# Side-chain replacements in a nanobody against ribosomal protein uL18

The target is the bacterial large ribosomal subunit protein uL18.

Target sequence: MKTTRRDATRSRHQRVRRKVVGTAERPRLAVFRSNQHIYAQVIDDAQQHTLAAASTVESDLKSSSGATCDASTAVGKLVAERAIEKGIKAVVFDRGGNLYHGRVKALADAAREAGLEF

Starting nanobody, numbered sequentially along the chain: QVQLQESGGGLVQAGGSLRLSCTASGRTFSIIAMGWFRQAPGKDREFVAAISWRGGDTDNAGSVKGRFTISRDNAKNTVYLQMNSLKPEDTAVYYCAADVPNRYNPAEGIFYWGQGTQVTVSS

Folding the sequences together gives this model.
């Protein structure tokens, strides 16, 4: 298989995250945050396919700050709603090695309140 | 299962600096997210800062942004809190926390706490 720089980067990330793997039946809800934004993706790792996503950078959630727990709650609700619209009921939560607190916890709590099981 | 030992607290003048350390034992440090919390007398424990297991992601409470920096040295099993521009309202017992993966529910680890170290900022 021909490997590009992007493919090599993706392979390295998979090695780093070896403990949390999603499937079609139970996809991975992955969280990434920066100083200004939070991102969530629901991923079928077997097919390497993103089934749903939400973030503070998109127009539906655009606000003055993506660095708050309120913003994380909004992202968690939206990604869960989008996943449920595609028939996804259950996920494995991948907090990316972050402390389960603050923005990460707010996102997870909101995703559960919207109906995702994990 | 995880033991945490804080050090570096003490008395410091307002505007001064102090560096807290927390050494972890009992589990593999590189799979543990770490944080600092504090509790002033008569108040609830509040979040101060957190760092991901590899140190690439940090988060700070708004009240300490720009003044406190969390870091970790996985070779030494140690997490640090550099506290600059200290104010009297920073006076509290500071607790180190470890978020250890829960085998039955890996999404929500198990929190372990240190005994705390006193930081007192005089005006």

All structures here are computed, and statements about binding describe the quality of a modelled interface, with no experiment behind them.

## Contacts from the three binding loops

The first design carries A107F in CDR3, where the binder's Ala107 lies against the target's Phe93 and hydrogen-bonds through its backbone to Arg95. Predicted binding is weaker, so the starting sequence remains the template, the best design so far on which each new one is built. The variant has no reliable pose, and the ring may simply be too large for the space.

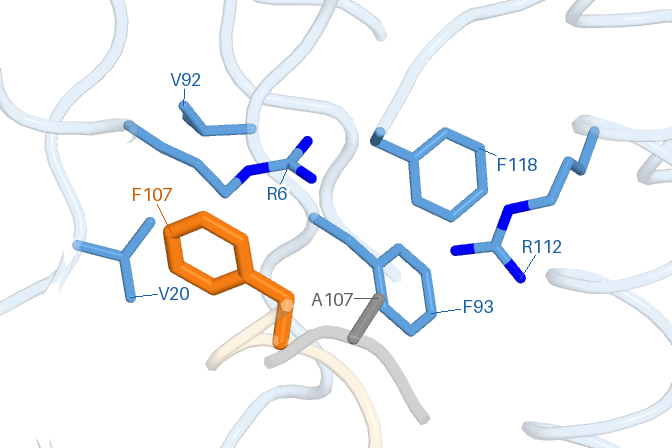
A107F near the target's Val92, Phe93, Arg112 and Phe118, with the old side chain in gray, the new one in orange and target residues in blue. Throughout, dashed lines are the polar contacts of just the one model drawn; the discussion ignores those that don't recur across predictions.

In CDR2, T58S removes a methyl group from a threonine that only grazes the target's Arg33. The replacement is predicted to strengthen binding and enters the template. Ser58 is just as peripheral, while the binder's Ala33 loses contact with the target's Asn98 and its Trp53 with Gly97, so the contacts do not explain the gain.

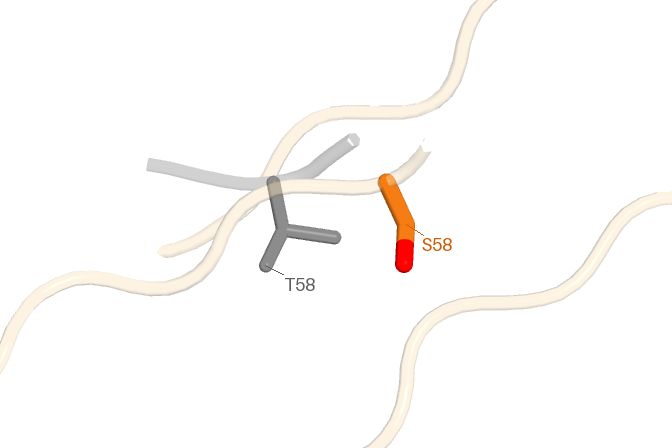
T58S, with no target residue close enough to be drawn.

Next door, D59Y replaces an aspartate that rests on the target's Arg33 and forms a salt bridge with it. Predicted affinity is higher, and Tyr59 is carried forward. The tyrosine keeps the contact with Arg33, adds one with Asn98 and hydrogen-bonds to the backbone of the target's Leu99. A broad ring tipped with a hydroxyl apparently offers more here than the charge pair did.

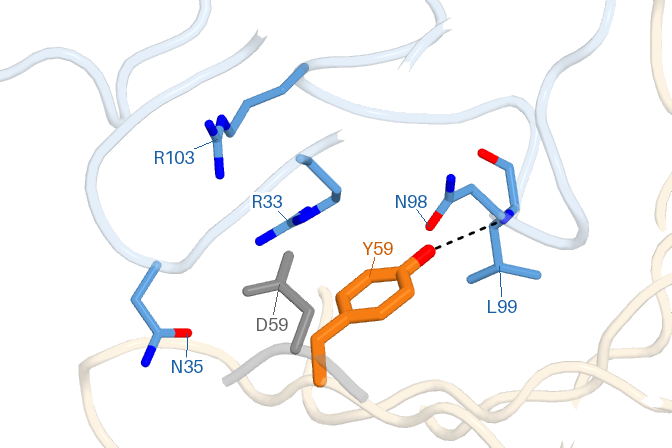
D59Y with the target's Arg33, Asn35, Asn98 and Leu99.

I32S puts a small polar residue in CDR1, where the isoleucine sits against the target's Gly97. Predicted binding is much weaker, and Ile32 stays. No dependable pose emerges. Glycine leaves its backbone open to a neighbor's side chain, and serine is probably too short and polar to cover it.

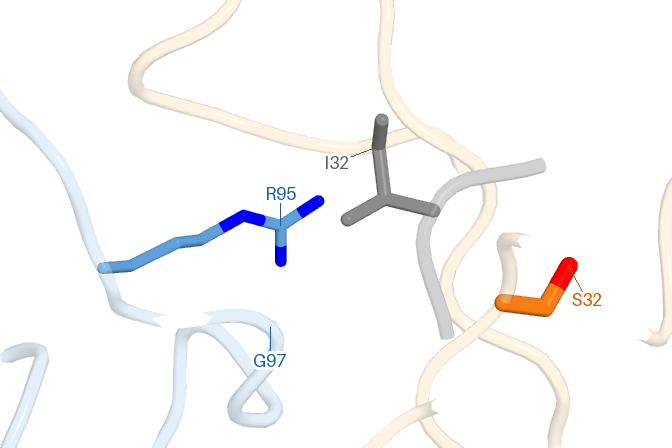
I32S beside the target's Arg95 and Gly97.

## The surfaces around the target's Tyr100 and Arg33

G109E adds an acidic side chain to CDR3, at a glycine that lightly brushes the target's Arg95 and Tyr100. This is predicted to weaken binding greatly, and the template is unchanged. The complex cannot be modelled with confidence; perhaps the loop, as it stands in this template, cannot accommodate a glutamate.

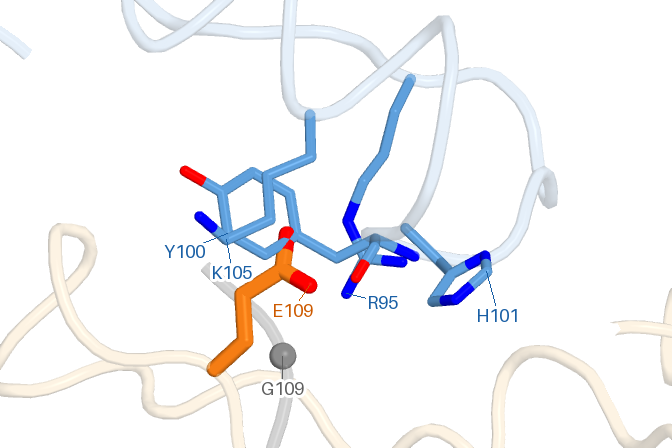
G109E laid onto the earlier pose, with the target's Arg95, Tyr100, His101 and Lys105.

The next design combines Y59D, E108G and F111I. In the template, Tyr59 engages the target's Arg33, Asn98 and Leu99; Glu108 leans on Tyr100 and forms a salt bridge with Arg112; and Phe111 covers Leu99 and Tyr100. Predicted affinity is far lower, and none of the replacements is kept. The pose is uncertain. Y59D undoes an earlier gain, but the loss cannot be apportioned among the three.

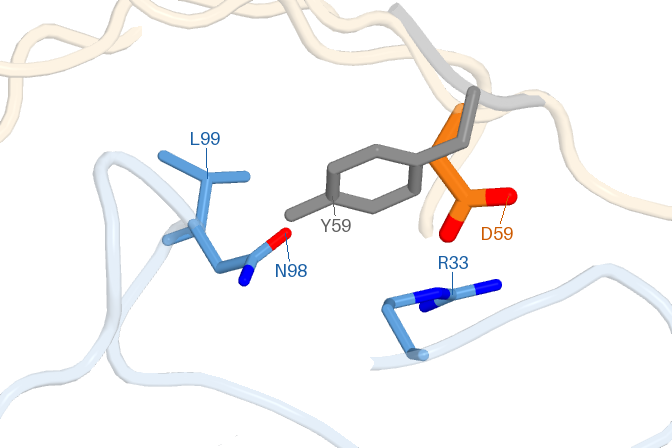
Y59D laid onto the earlier pose, with the target's Arg33, Asn98 and Leu99.

N105F exchanges a CDR3 asparagine that hydrogen-bonds to the backbone of the target's last residue, Phe118. With predicted binding much weaker, the template retains Asn105. The variant finds no credible pose, plausibly because a phenyl ring cannot supply that bond and needs more room than the amide.

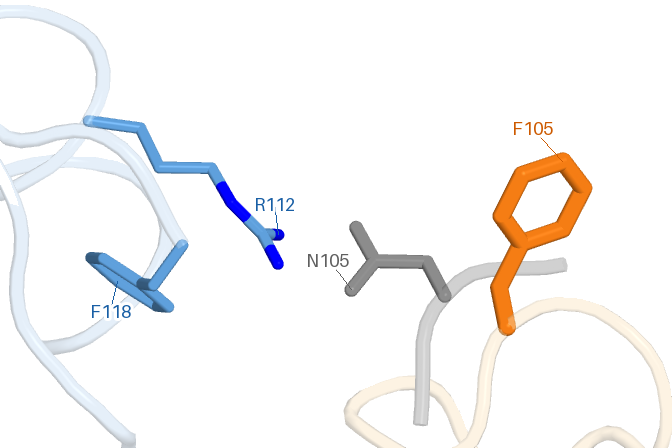
N105F laid onto the earlier pose, with the target's Arg112 and Phe118.

E108G now appears alone, removing the side chain that meets the target's Tyr100 and pairs with Arg112. It is predicted to weaken binding sharply and is set aside. Gly108 only skims Arg95 and Tyr100. The lost salt bridge and packing are likely causes, although glycine may also loosen the loop.

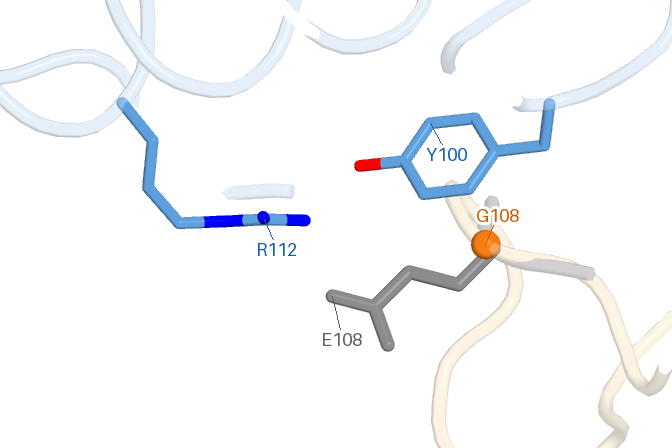
E108G with the target's Tyr100 and Arg112.

Y59W enlarges the ring that contacts the target's Arg33 and Asn98 and whose hydroxyl reaches the Leu99 backbone. Predicted affinity is lower, so tyrosine stays. Trp59 touches all of these residues but makes no hydrogen bond to Leu99, which suggests that the hydroxyl contributes something aromatic surface cannot replace.

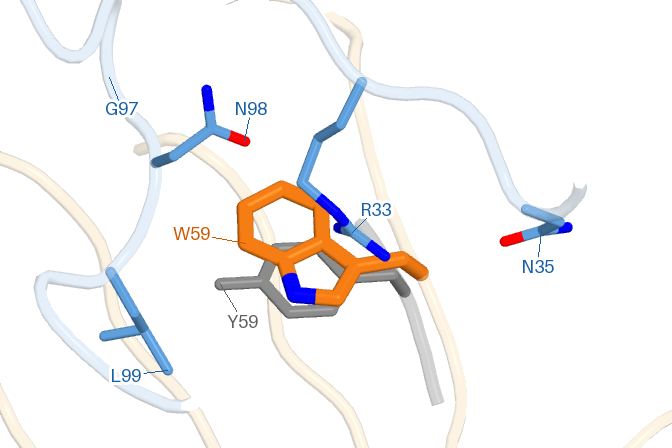
Y59W with the target's Arg33, Asn35, Gly97, Asn98 and Leu99.

## Around the target's Arg95 and Leu99

S30E, P101G and G109E are introduced together. The binder's Ser30 has no consistent contact with the target, its Pro101 just reaches Arg95, and its Gly109 lies at the fringe of Arg95 and Tyr100. Predicted binding is much stronger, and this design becomes the template.

The binder settles into a shifted pose. Glu30 stays clear of the target, Gly101 hydrogen-bonds through its backbone to Arg95, and Glu109 lies against the target's His101 and Lys105, with a hydrogen bond to the histidine. Elsewhere, the binder's Ile32 and the backbone of Asn102 engage Arg95, and the backbone of Asn60 bonds to the target's Asn35. In exchange, Ala107 leaves Phe93, and Glu108 no longer packs against Tyr100 or Arg112.

G109E alone was unfavorable, so its effect evidently depends on its companions. Replacing a rigid proline with glycine may let CDR3 rearrange and accommodate the glutamate, but no design isolates that effect.

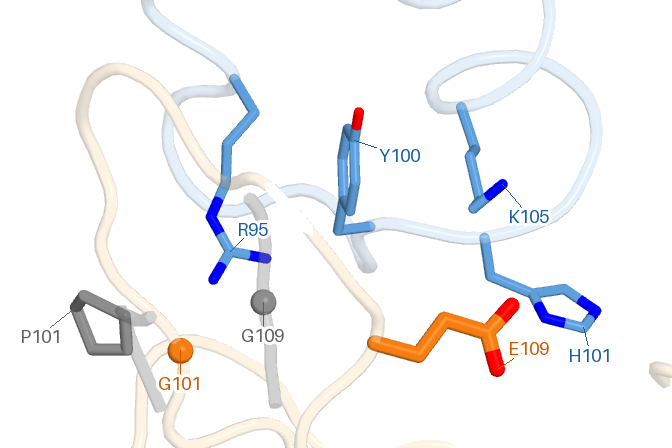
G109E and P101G with the target's Arg95, Tyr100, His101 and Lys105.

A33F enlarges the binder's Ala33, a CDR1 residue in contact with the target's Leu99. Predicted affinity falls steeply, and the alanine is kept. No trustworthy pose is obtained. The leucine is already surrounded by binder side chains, so an added ring would probably crowd it out.

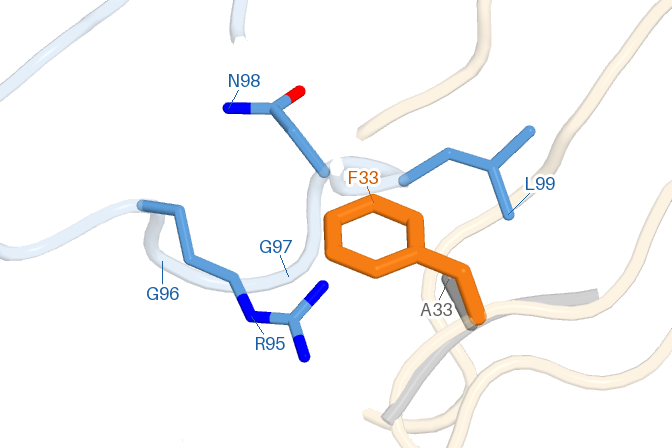
A33F laid onto the earlier pose, with the target's Arg95, Gly97, Asn98 and Leu99.

D99V, N102W and A107E change CDR3 together. The binder's Asp99 forms a salt bridge with the target's Arg95, touches Leu99 and hydrogen-bonds to the Tyr100 backbone. Asn102 bonds to Arg95 through its own backbone, and Ala107 has only glancing contact with Tyr100 and Arg112. The combination is predicted to weaken binding greatly and is discarded. It yields no well-defined pose. Valine cannot make the polar contacts of Asp99, which makes it a reasonable suspect, but the other replacements could also be responsible.

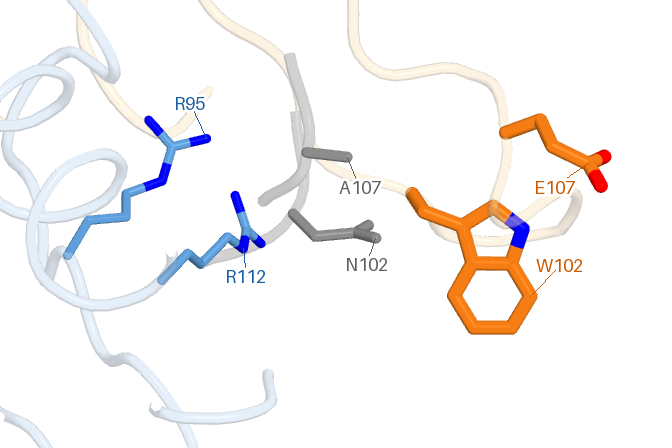
N102W and A107E laid onto the earlier pose, with the target's Arg95 and Arg112.

## CDR3 along the target's surface

F111W widens an aromatic side chain that rests on the target's Leu99. Predicted binding is far weaker, and the template keeps Phe111. The tryptophan touches both Leu99 and the target's His101, but the pose moves, and Glu109 loses its hydrogen bond and packing with that histidine. The larger ring seems to gain its contact at the glutamate's expense.

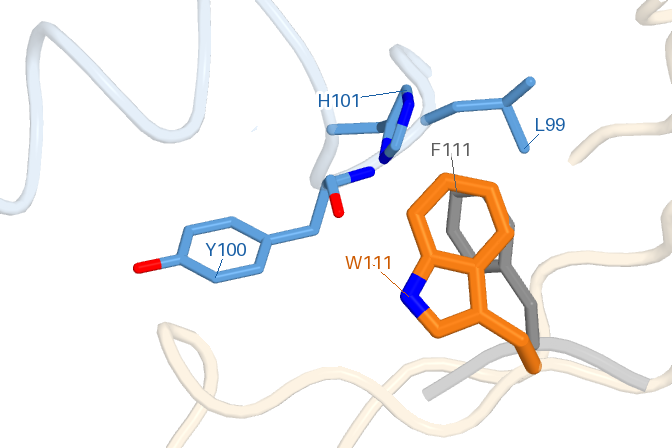
F111W with the target's Leu99, Tyr100 and His101, the old binder laid onto the new pose.

E108Y replaces a glutamate that, in the current template, makes only marginal contact with the target's Tyr100. Predicted affinity is much lower, so Glu108 remains. The pose shifts, and the tyrosine finds no lasting partner. The old contact is too slight to explain this; since glycine was also unfavorable here, the acid may help through loop shape or longer-range attraction to a basic target.

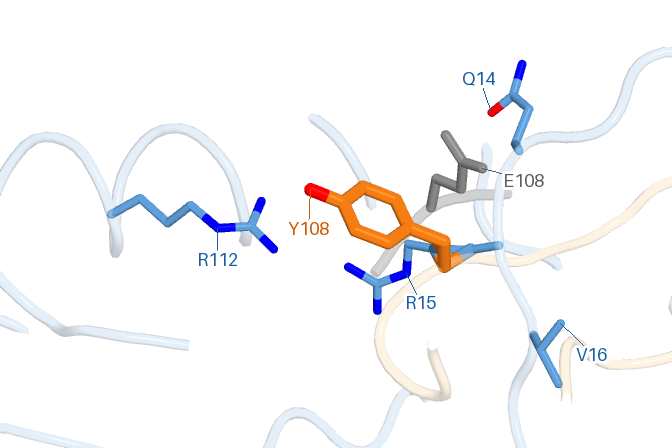
E108Y with the target's Gln14, Arg15, Val16 and Arg112, the old binder laid onto the new pose.

A107V adds modest bulk to the alanine at the edge of the target's Tyr100 and Arg112. Predicted binding is essentially unchanged, and the template stays as it is. Valine makes the same faint contacts, so this position appears to tolerate a small increase in size without benefiting from it.

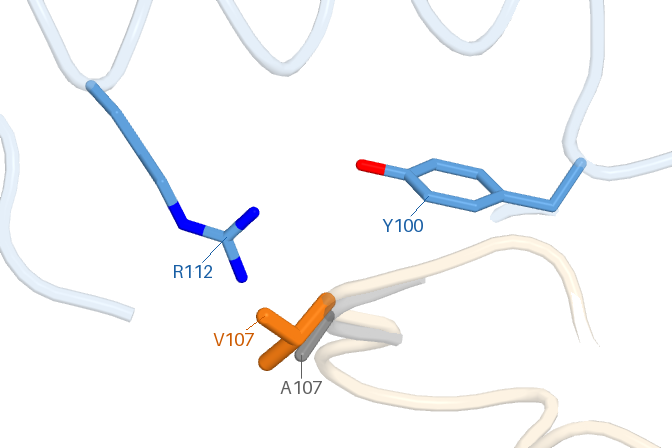
A107V with the target's Tyr100 and Arg112.

R103Q removes a positive charge from CDR3. The binder's Arg103 forms a salt bridge with the target's Asp94, lies against Gly96 and shares a backbone hydrogen bond with Arg95, while also sitting near the like charge of Arg28. The replacement is predicted to weaken binding substantially and is not adopted. Gln103 only brushes the target's Arg17 and Phe93. The binder's Asn102, Tyr104 and Asn105 lose contacts with Arg95, Val21 and Val92, respectively, although Phe47 gains one with His101 and Glu109 with Tyr100. The salt bridge probably anchors this stretch of loop and outweighs any repulsion from Arg28.

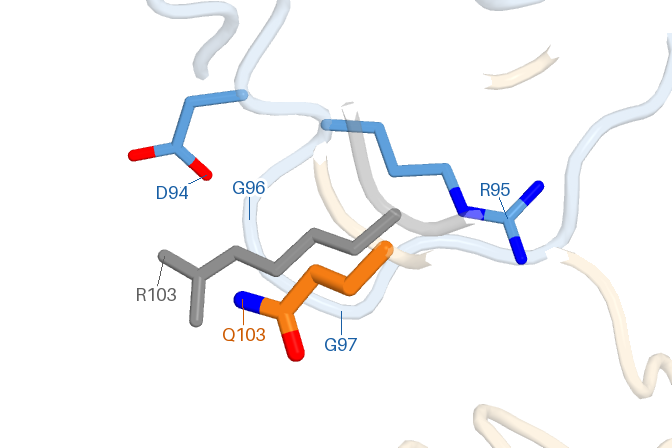
R103Q with the target's Asp94, Arg95, Gly96 and Gly97, the old binder laid onto the new pose.

## What the target wants from a binder

The best design carries S30E, T58S, D59Y, P101G and G109E. Its interface is modelled with confidence, and its predicted binding is much stronger than that of the starting nanobody.

Final sequence: QVQLQESGGGLVQAGGSLRLSCTASGRTFEIIAMGWFRQAPGKDREFVAAISWRGGDSYNAGSVKGRFTISRDNAKNTVYLQMNSLKPEDTAVYYCAADVGNRYNPAEEIFYWGQGTQVTVSS

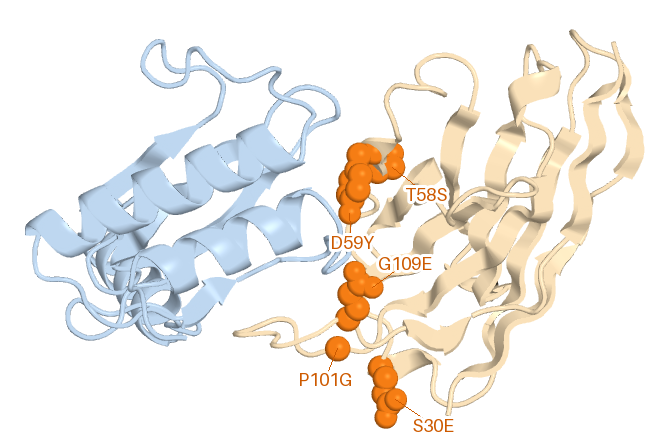
The final complex, with the target in pale blue, the binder in pale orange and side chains that differ from the start as orange spheres.

The modelled interface centers on the target's segment from Val92 to His101. The predictions favor a close nonpolar enclosure for its Leu99, supplied by the binder's Ala33, Phe37, Phe47, Ala50 and Phe111, and a hydrophobic Ile32 over Arg95 and Gly97. At position 59 they favor tyrosine, which both lies against the target's Arg33 and bonds to the Leu99 backbone.

In CDR3, the favored design answers the target's Arg95 with Asp99 and the backbone of residues 101 to 103, and its Asp94 with Arg103. The binder's Tyr104, Asn105 and Pro106 run along Val92 to Arg95, with the small polar Asn105 hydrogen-bonding to the Phe93 backbone. Glutamate is preferred at 108, and at 109, facing the target's His101 and Lys105, it is favored only in the design that also has Gly101 and Glu30.

The predictions argue against phenylalanine at binder positions 33, 105 and 107, tryptophan at 59 and 111, serine at 32, and loss of the charge at 103 or 108. On this surface they reward close fit and well-placed polar partners more than added bulk.